Q: What are the two sequences?

A: The target is an OmpA-like domain-containing protein from Leptospira, possibly just one domain of it: MVESVVYFQAGESKLEHQQILKLKEWMSPFLNQNLDSVLLVGSADRSGNLAKNRKLVKERIQNIRQVLLSLGIDSQVLQSESLEPIFGRTAEERKLFRSVGIKLSISE

The starting binder is an antibody Fv: VH: QVQLVQSGAEVKKPGASVKVSCKASGYNFAVYAINWVRQAPGQGLEWMGLIILFFGYINYAQKLQGRVTMTTDTSTSTAYMELRSLRSDDTAVYYCARSENQSSFAYWGQGTLVTVSS VL: DIQMTQSPSSLSASVGDRVTITCKASQNIGIFLGWYQQKPGKAPKRLIYSADTLQSGVPSRFSGSGSGTEFTLTISNLQPEDFATYYCQQGNDYPITFGQGTKLEIK

This is the structural model for those sequences.
Amino acid sequence: MVESVVYFQAGESKLEHQQILKLKEWMSPFLNQNLDSVLLVGSADRSGNLAKNRKLVKERIQNIRQVLLSLGIDSQVLQSESLEPIFGRTAEERKLFRSVGIKLSISE
Amino acid sequence: QVQLVQSGAEVKKPGASVKVSCKASGYNFAVYAINWVRQAPGQGLEWMGLIILFFGYINYAQKLQGRVTMTTDTSTSTAYMELRSLRSDDTAVYYCARSENQSSFAYWGQGTLVTVSS
Amino acid sequence: DIQMTQSPSSLSASVGDRVTITCKASQNIGIFLGWYQQKPGKAPKRLIYSADTLQSGVPSRFSGSGSGTEFTLTISNLQPEDFATYYCQQGNDYPITFGQGTKLEIK
């Protein structure tokens, strides 16, 4: 199982340049393999406005999706799930939940 | 359709451990929280904790901290709850439940009766 | 921990009646409240989530209201299948907590 996670600051959905480069570097060895699926799982912590947080989740997914498409990944293998904002009691938990997870399924 | 199917009833002695399984189907197992909730005979519902595999996140109810372990097996889409150092007041039906909207539980297993008696 | 207190603890009613069950939270929980029905030997069944949103497949005679610290489940036109135990549950903060339950019995 091949997985990566991209983290975001509170209220942010944009990727910094260094995050984009790291994502492309991580993805690079898999681009010439048979990708069955790429699952994007977006999340936000529950602090603040719920509707705004739901919008952040969708924007985070979209921003990661655009980077993967720019690498030539077929849109037909890209899947996404938007999680409802997650309650985090500590700052560390809230940071954990401000993320997009990427899960690759590769066949031989 | 989302289904949660639990292991069968257990009879245990005080001091032993029990491990209840919850096999999930019909959704992406790693992504959603699995909660464990128990109900002593004739009593209300008590939340025991949750696990979200995707985040590597676990939150145990404080009163059970140190006695409970929640784990998953992704290859079988199965969640496990182990309760150690059993006491007679641990006699209950144990449920697994999937969080919907992180605030409440739409999908429940059928329950597993664990009886702790000497 | 957030305490959830239900009123009444038990209640007798007749088929066709309208009943209300109240739930108080010890702290503001916003709208993160669920209502459950439980029959003997069965798992709880979610009726209402987010305080007032009816679960798909639940009859419209069930309704929920409230926010903050006070919440109400209303059952209109009681049917024989509605005699059960009802629980409220907050999902705002850990640990997740339930009310003590309200047993609804046939008069």

Q: Where do they meet?

A: The heavy chain covers a largely hydrophobic patch including target residues V41, L83, I86, L96 and F97, while the light chain meets R46, L50, F87 and R89. Binder residues carry H: or L: and are numbered sequentially along each chain; target residues have no prefix. All structures and binding changes here are computed, not measured.

Q: What does the first step, H:A30->G/H:F55->E/L:F32->Y, do?

A: H:A30 grazes K103, H:F55 lies against L83, I86, L96 and F97, and L:F32 against R46 and L50. The variant scores far below the start, with no reliable pose. Putting a charge in the hydrophobic patch is a plausible cause.

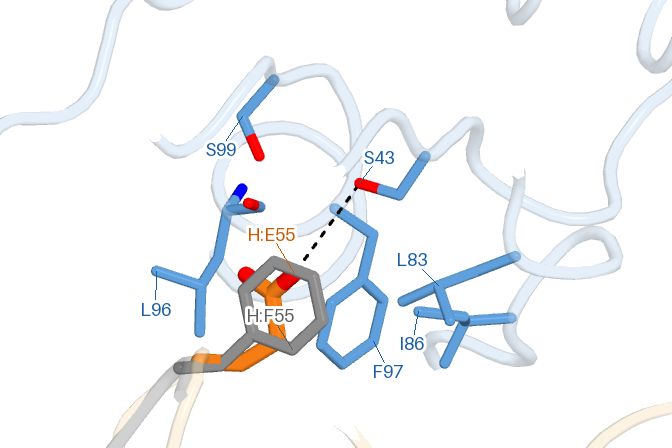
H:F55->E near L83, I86, L96 and F97, with the old side chain gray, the new one orange and target residues blue. Throughout, dashed lines are the polar contacts of just the one model drawn; the discussion ignores those that don't recur across predictions.

Q: And H:Y32->F/H:F54->N/L:Y94->R?

A: H:Y32 touches L83, and H:F54 covers V41 and G101. L:Y94 rests on F87 and hydrogen-bonds to its backbone and, through its own backbone, to R89. Predicted affinity is much lower, and the placement is uncertain. Losing two contacting rings may be responsible.

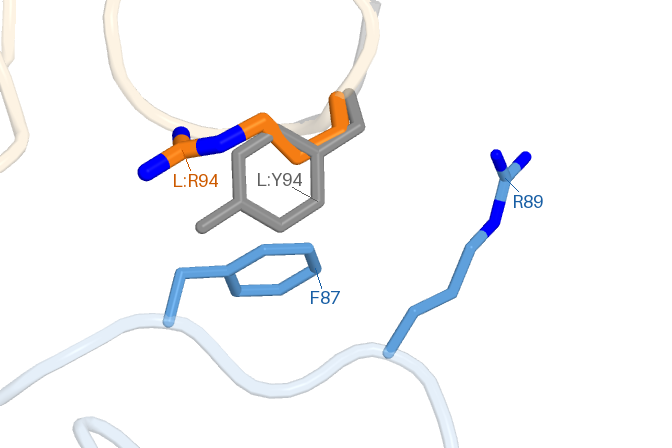
L:Y94->R beside F87 and R89, laid onto the earlier pose.

Q: What about H:N28->R/H:Y57->F/L:N92->G?

A: H:N28 brushes L39, E81 and K103, and L:N92 brushes R46 and F87. H:Y57 contacts E93, L96 and F97, hydrogen-bonding to E93. The modelled interface improves greatly, making this the running best. H:R28 packs against L39, hydrogen-bonds to Q79 and forms a salt bridge with E81. H:F57 keeps its packing without the hydrogen bond, and L:G92 stays peripheral. The arginine's reach and charge probably help, though no swap is isolated.

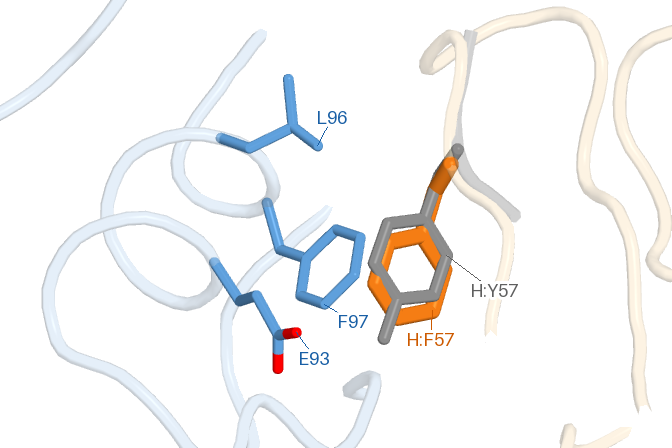
H:Y57->F beside E93, L96 and F97.

Q: Building on that, H:F55->T/H:N59->R/H:S103->D?

A: H:F55 now also touches S43, while H:N59 skims E93 and H:S103 skims R46. This badly underperforms the running best in silico. H:T55 keeps only L96 and F97, apparently too small to span the patch. H:R59 pairs with E93 but approaches the like-charged R89, and H:D103 still only skims R46.

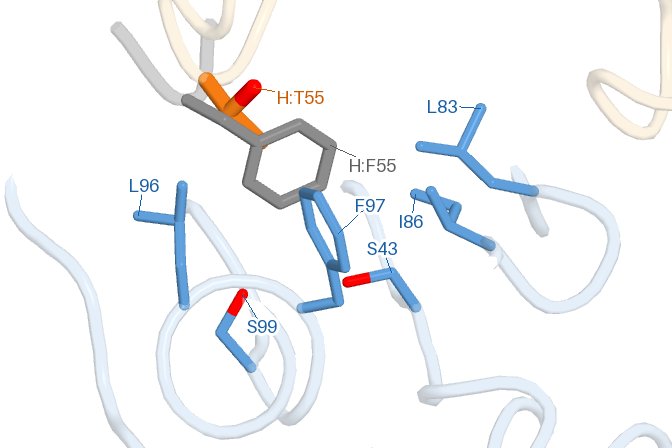
H:F55->T near S43, L83, I86, L96 and F97.

Q: How about H:F54->I/H:F55->L/L:G92->P?

A: The rings cover V41, G101, K103 and the hydrophobic patch; L:G92 hardly contacts the target. The variant scores far below the running best and has no dependable pose. Aliphatic side chains may fit less well than flat rings, or proline may distort the loop.

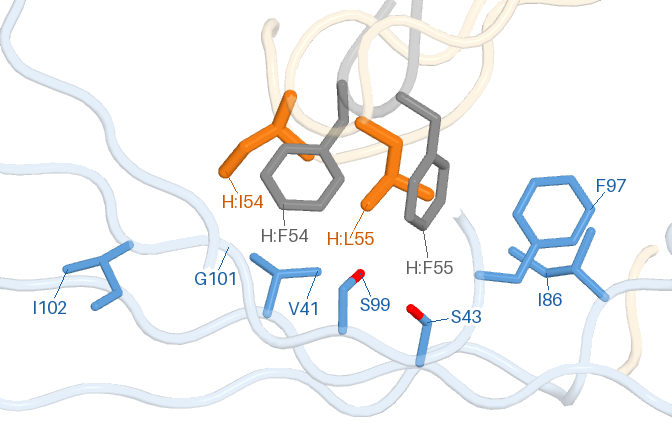
H:F54->I/H:F55->L near V41, I86, F97 and G101.

Q: And H:F55->Y/H:N59->H/L:Y94->W?

A: H:F55 fills the patch, H:N59 grazes E93, and L:Y94 holds F87 and R89. The modelled interface deteriorates sharply. H:Y55 hydrogen-bonds to S43 and S99 but leaves L83 and I86, and H:H59 makes no lasting contact. L:W94 packs against F87 and R89 but loses the bond to the F87 backbone. The new contacts seemingly cannot repay those losses.

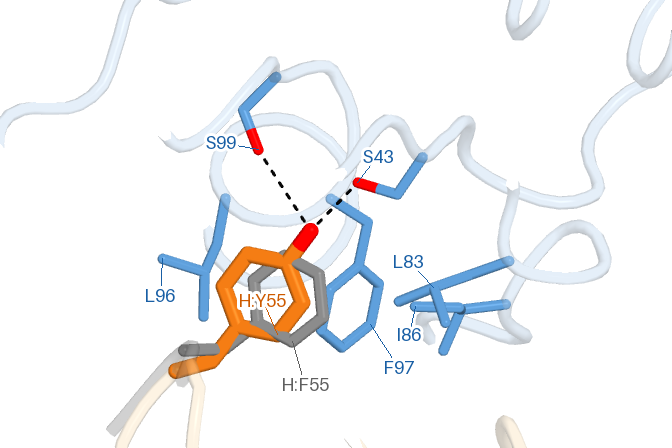
H:F55->Y near S43, L83, I86 and S99.

Q: What does H:A33->E do alone?

A: H:A33 has no stable target contact. Predicted affinity is lower. The glutamate has none either, and H:S103 gains a hydrogen bond to R46, so the contacts do not explain the drop.

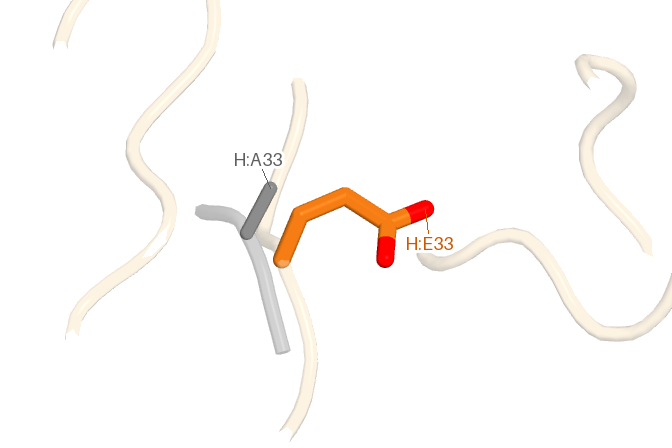
H:A33->E, with no target residue close enough to draw.

Q: What about H:F57->S/L:G92->V/L:Y94->G?

A: H:F57 lies on E93, L96 and F97, L:G92 is marginal, and L:Y94 grips F87. This scores far below the running best, with no trustworthy pose. Removing both rings probably strips away too much packing.

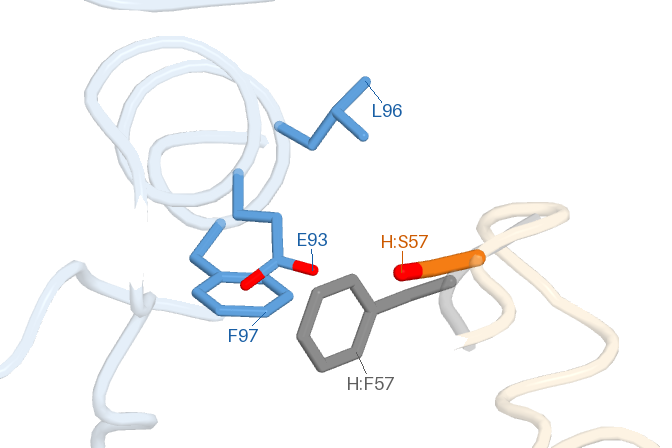
H:F57->S beside E93, L96 and F97.

Q: And H:R28->A/L:G92->A/L:Y94->L?

A: H:R28 engages L39, Q79 and E81, L:G92 brushes R46 and F87, and L:Y94 bonds to the F87 backbone. Predicted affinity is far lower, and no pose is convincing. Alanine and leucine cannot make those side-chain bonds, which may explain it.

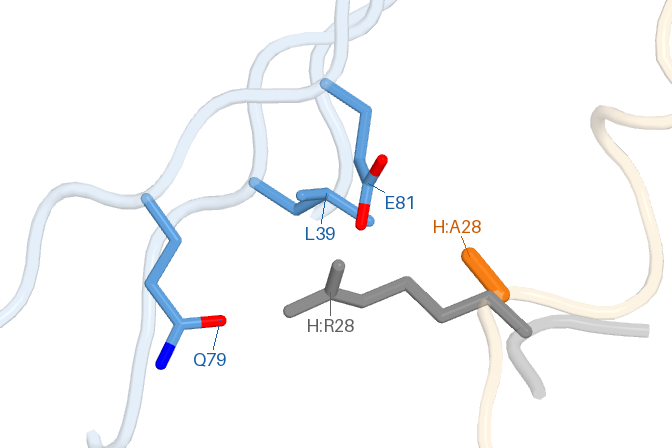
H:R28->A near L39, Q79 and E81.

Q: What happens with L:D93->Y?

A: L:D93 rests against F87 and forms a salt bridge with R89. The variant underperforms heavily in silico, leaving the pose unresolved. This lone swap suggests that a small acid suits the spot far better than a bulky neutral ring.

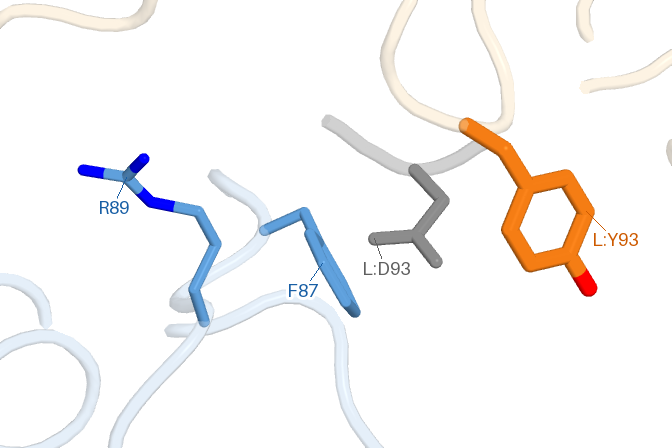
L:D93->Y beside F87 and R89.

Q: How about H:F57->Y/L:F32->I/L:Y94->E?

A: H:F57 covers E93, L96 and F97, L:F32 touches R46, and L:Y94 holds F87 and R89. The modelled interface deteriorates severely, with no reliable placement. The start already accommodates H:Y57, so the light-chain swaps are likelier causes.

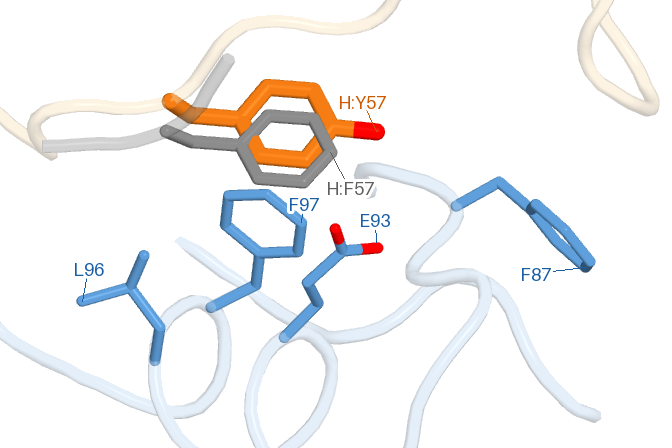
H:F57->Y near E93, L96 and F97.

Q: And H:R28->N/H:E100->G/H:S103->L?

A: H:R28 bonds to Q79 and E81, while H:E100 grazes E84 and H:S103 grazes R46. This scores below the running best. H:N28 only brushes L39 and E81, H:G100 has no persistent contact, and H:L103 skims R46 and F87. Losing the arginine's bonds is the likeliest reason.

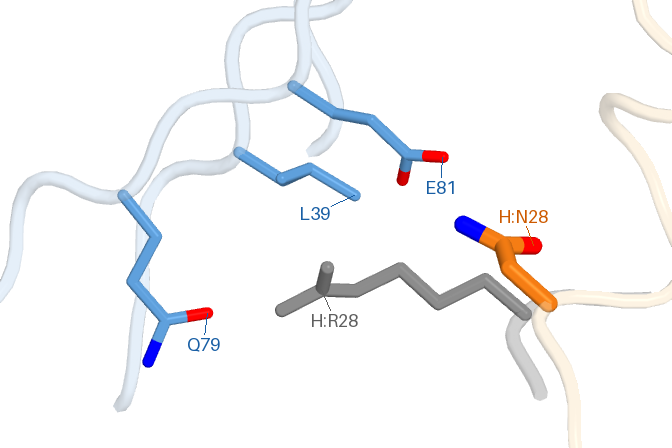
H:R28->N near L39, Q79 and E81.

Q: What does L:F32->Q do?

A: L:F32 leans on R46. Predicted affinity is essentially unchanged, and the swap is not kept. Glutamine still packs there and adds a hydrogen bond to R46, perhaps offsetting the lost ring.

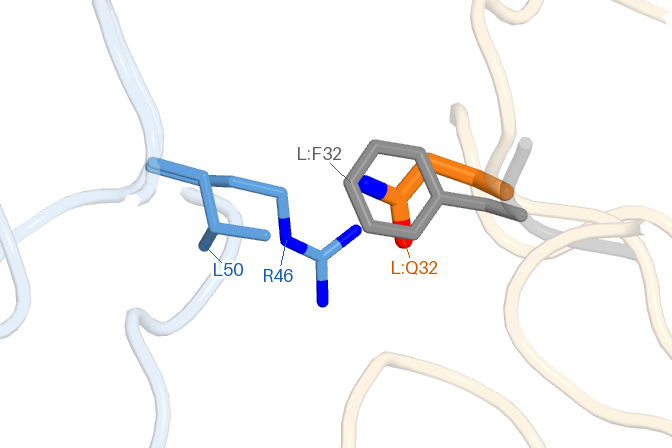
L:F32->Q beside R46 and L50.

Q: What about H:R28->Q/H:F54->E/L:D93->F?

A: H:R28 pairs with E81, H:F54 covers V41, G101 and K103, and L:D93 pairs with R89. The variant scores far below the running best, and its pose is unclear. Removing both salt bridges while placing a charge by V41 is probably too costly.

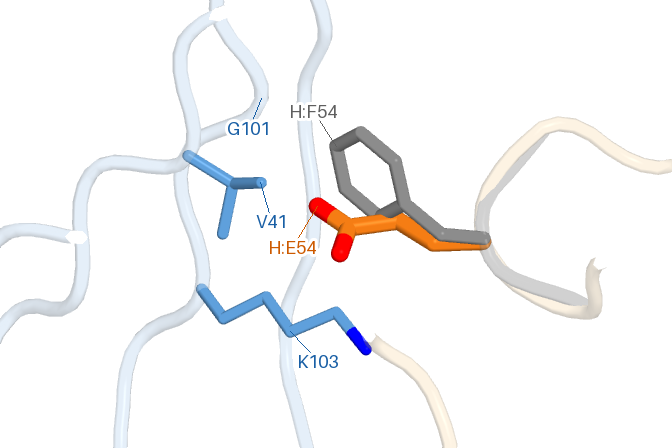
H:F54->E near V41, G101 and K103, laid onto the earlier pose.

Q: And H:F54->W?

A: H:F54 lies across V41, G101 and K103. The swap outperforms in silico and joins the running best. Tryptophan touches the same residues, and L:F32 regains L50. Glycine has no side chain, so G101 likely leaves a flat surface that a broader ring covers better.

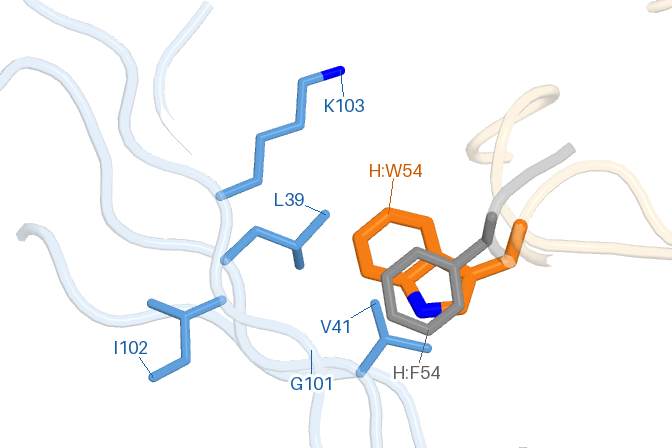
H:F54->W near V41, G101 and K103.

Q: How about H:N101->E/H:Q102->G/L:G91->S?

A: H:N101 rests on E84, H:Q102 brushes R46 and I86, and the L:G91 backbone hydrogen-bonds to R46. Predicted affinity is higher, and all three swaps are kept. H:E101 still touches E84, H:G102 grazes R46, R54 and E84, and L:S91 preserves the backbone bond. H:S103 gains a hydrogen bond to R46, and H:R28 packs against Q79. The loop may settle better, but the cause is unclear, especially with two acids adjacent.

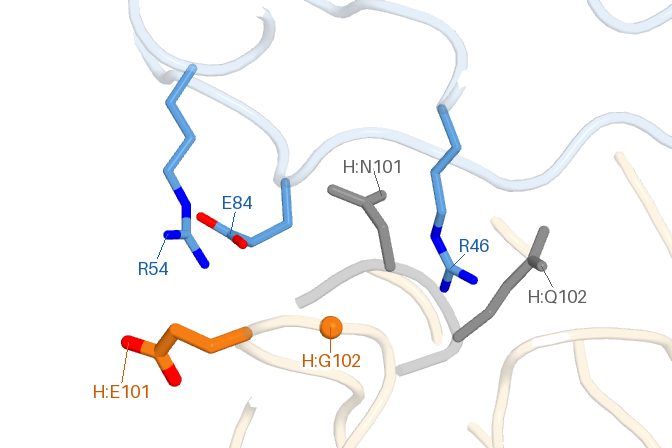
H:N101->E/H:Q102->G near R46, R54 and E84, with the old binder laid onto the new pose.

Q: Which design is best overall?

A: That one, which scores far above the start with a confidently modelled interface: VH: QVQLVQSGAEVKKPGASVKVSCKASGYRFAVYAINWVRQAPGQGLEWMGLIILWFGFINYAQKLQGRVTMTTDTSTSTAYMELRSLRSDDTAVYYCARSEEGSSFAYWGQGTLVTVSS VL: DIQMTQSPSSLSASVGDRVTITCKASQNIGIFLGWYQQKPGKAPKRLIYSADTLQSGVPSRFSGSGSGTEFTLTISNLQPEDFATYYCQQSGDYPITFGQGTKLEIK

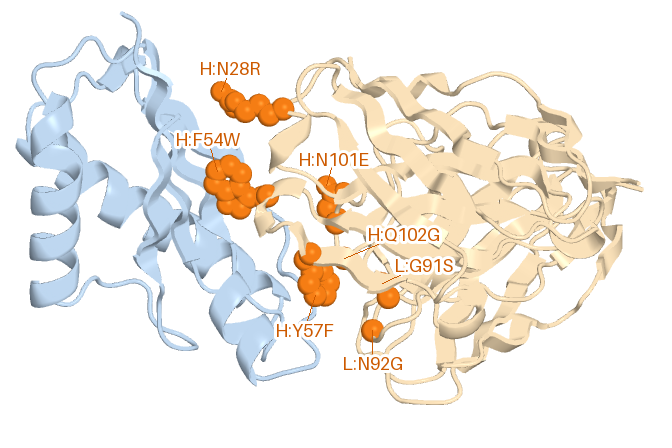
The final complex, with the target pale blue, the binder pale orange and changed side chains as orange spheres.

Q: So what does this target want?

A: The predictions favor an aromatic core: H:W54 over V41 and G101, H:F55 against I86, L96 and F97, and H:F57 against E93 and F97, with H:V31 and H:Y32 covering L83. Around it they favor complementary charges, H:R28 for E81 and L:D93 for R89, plus L:Y94, whose ring and hydroxyl suit F87. R46 takes hydrogen bonds from H:S103 and the L:S91 backbone, while L:F32 tolerates glutamine.

They disfavor glutamate at H:A33 and a ring replacing L:D93. They also argue against shrinking or charging the core rings, or replacing H:F55, H:R28 or L:Y94, though that evidence comes from combined swaps.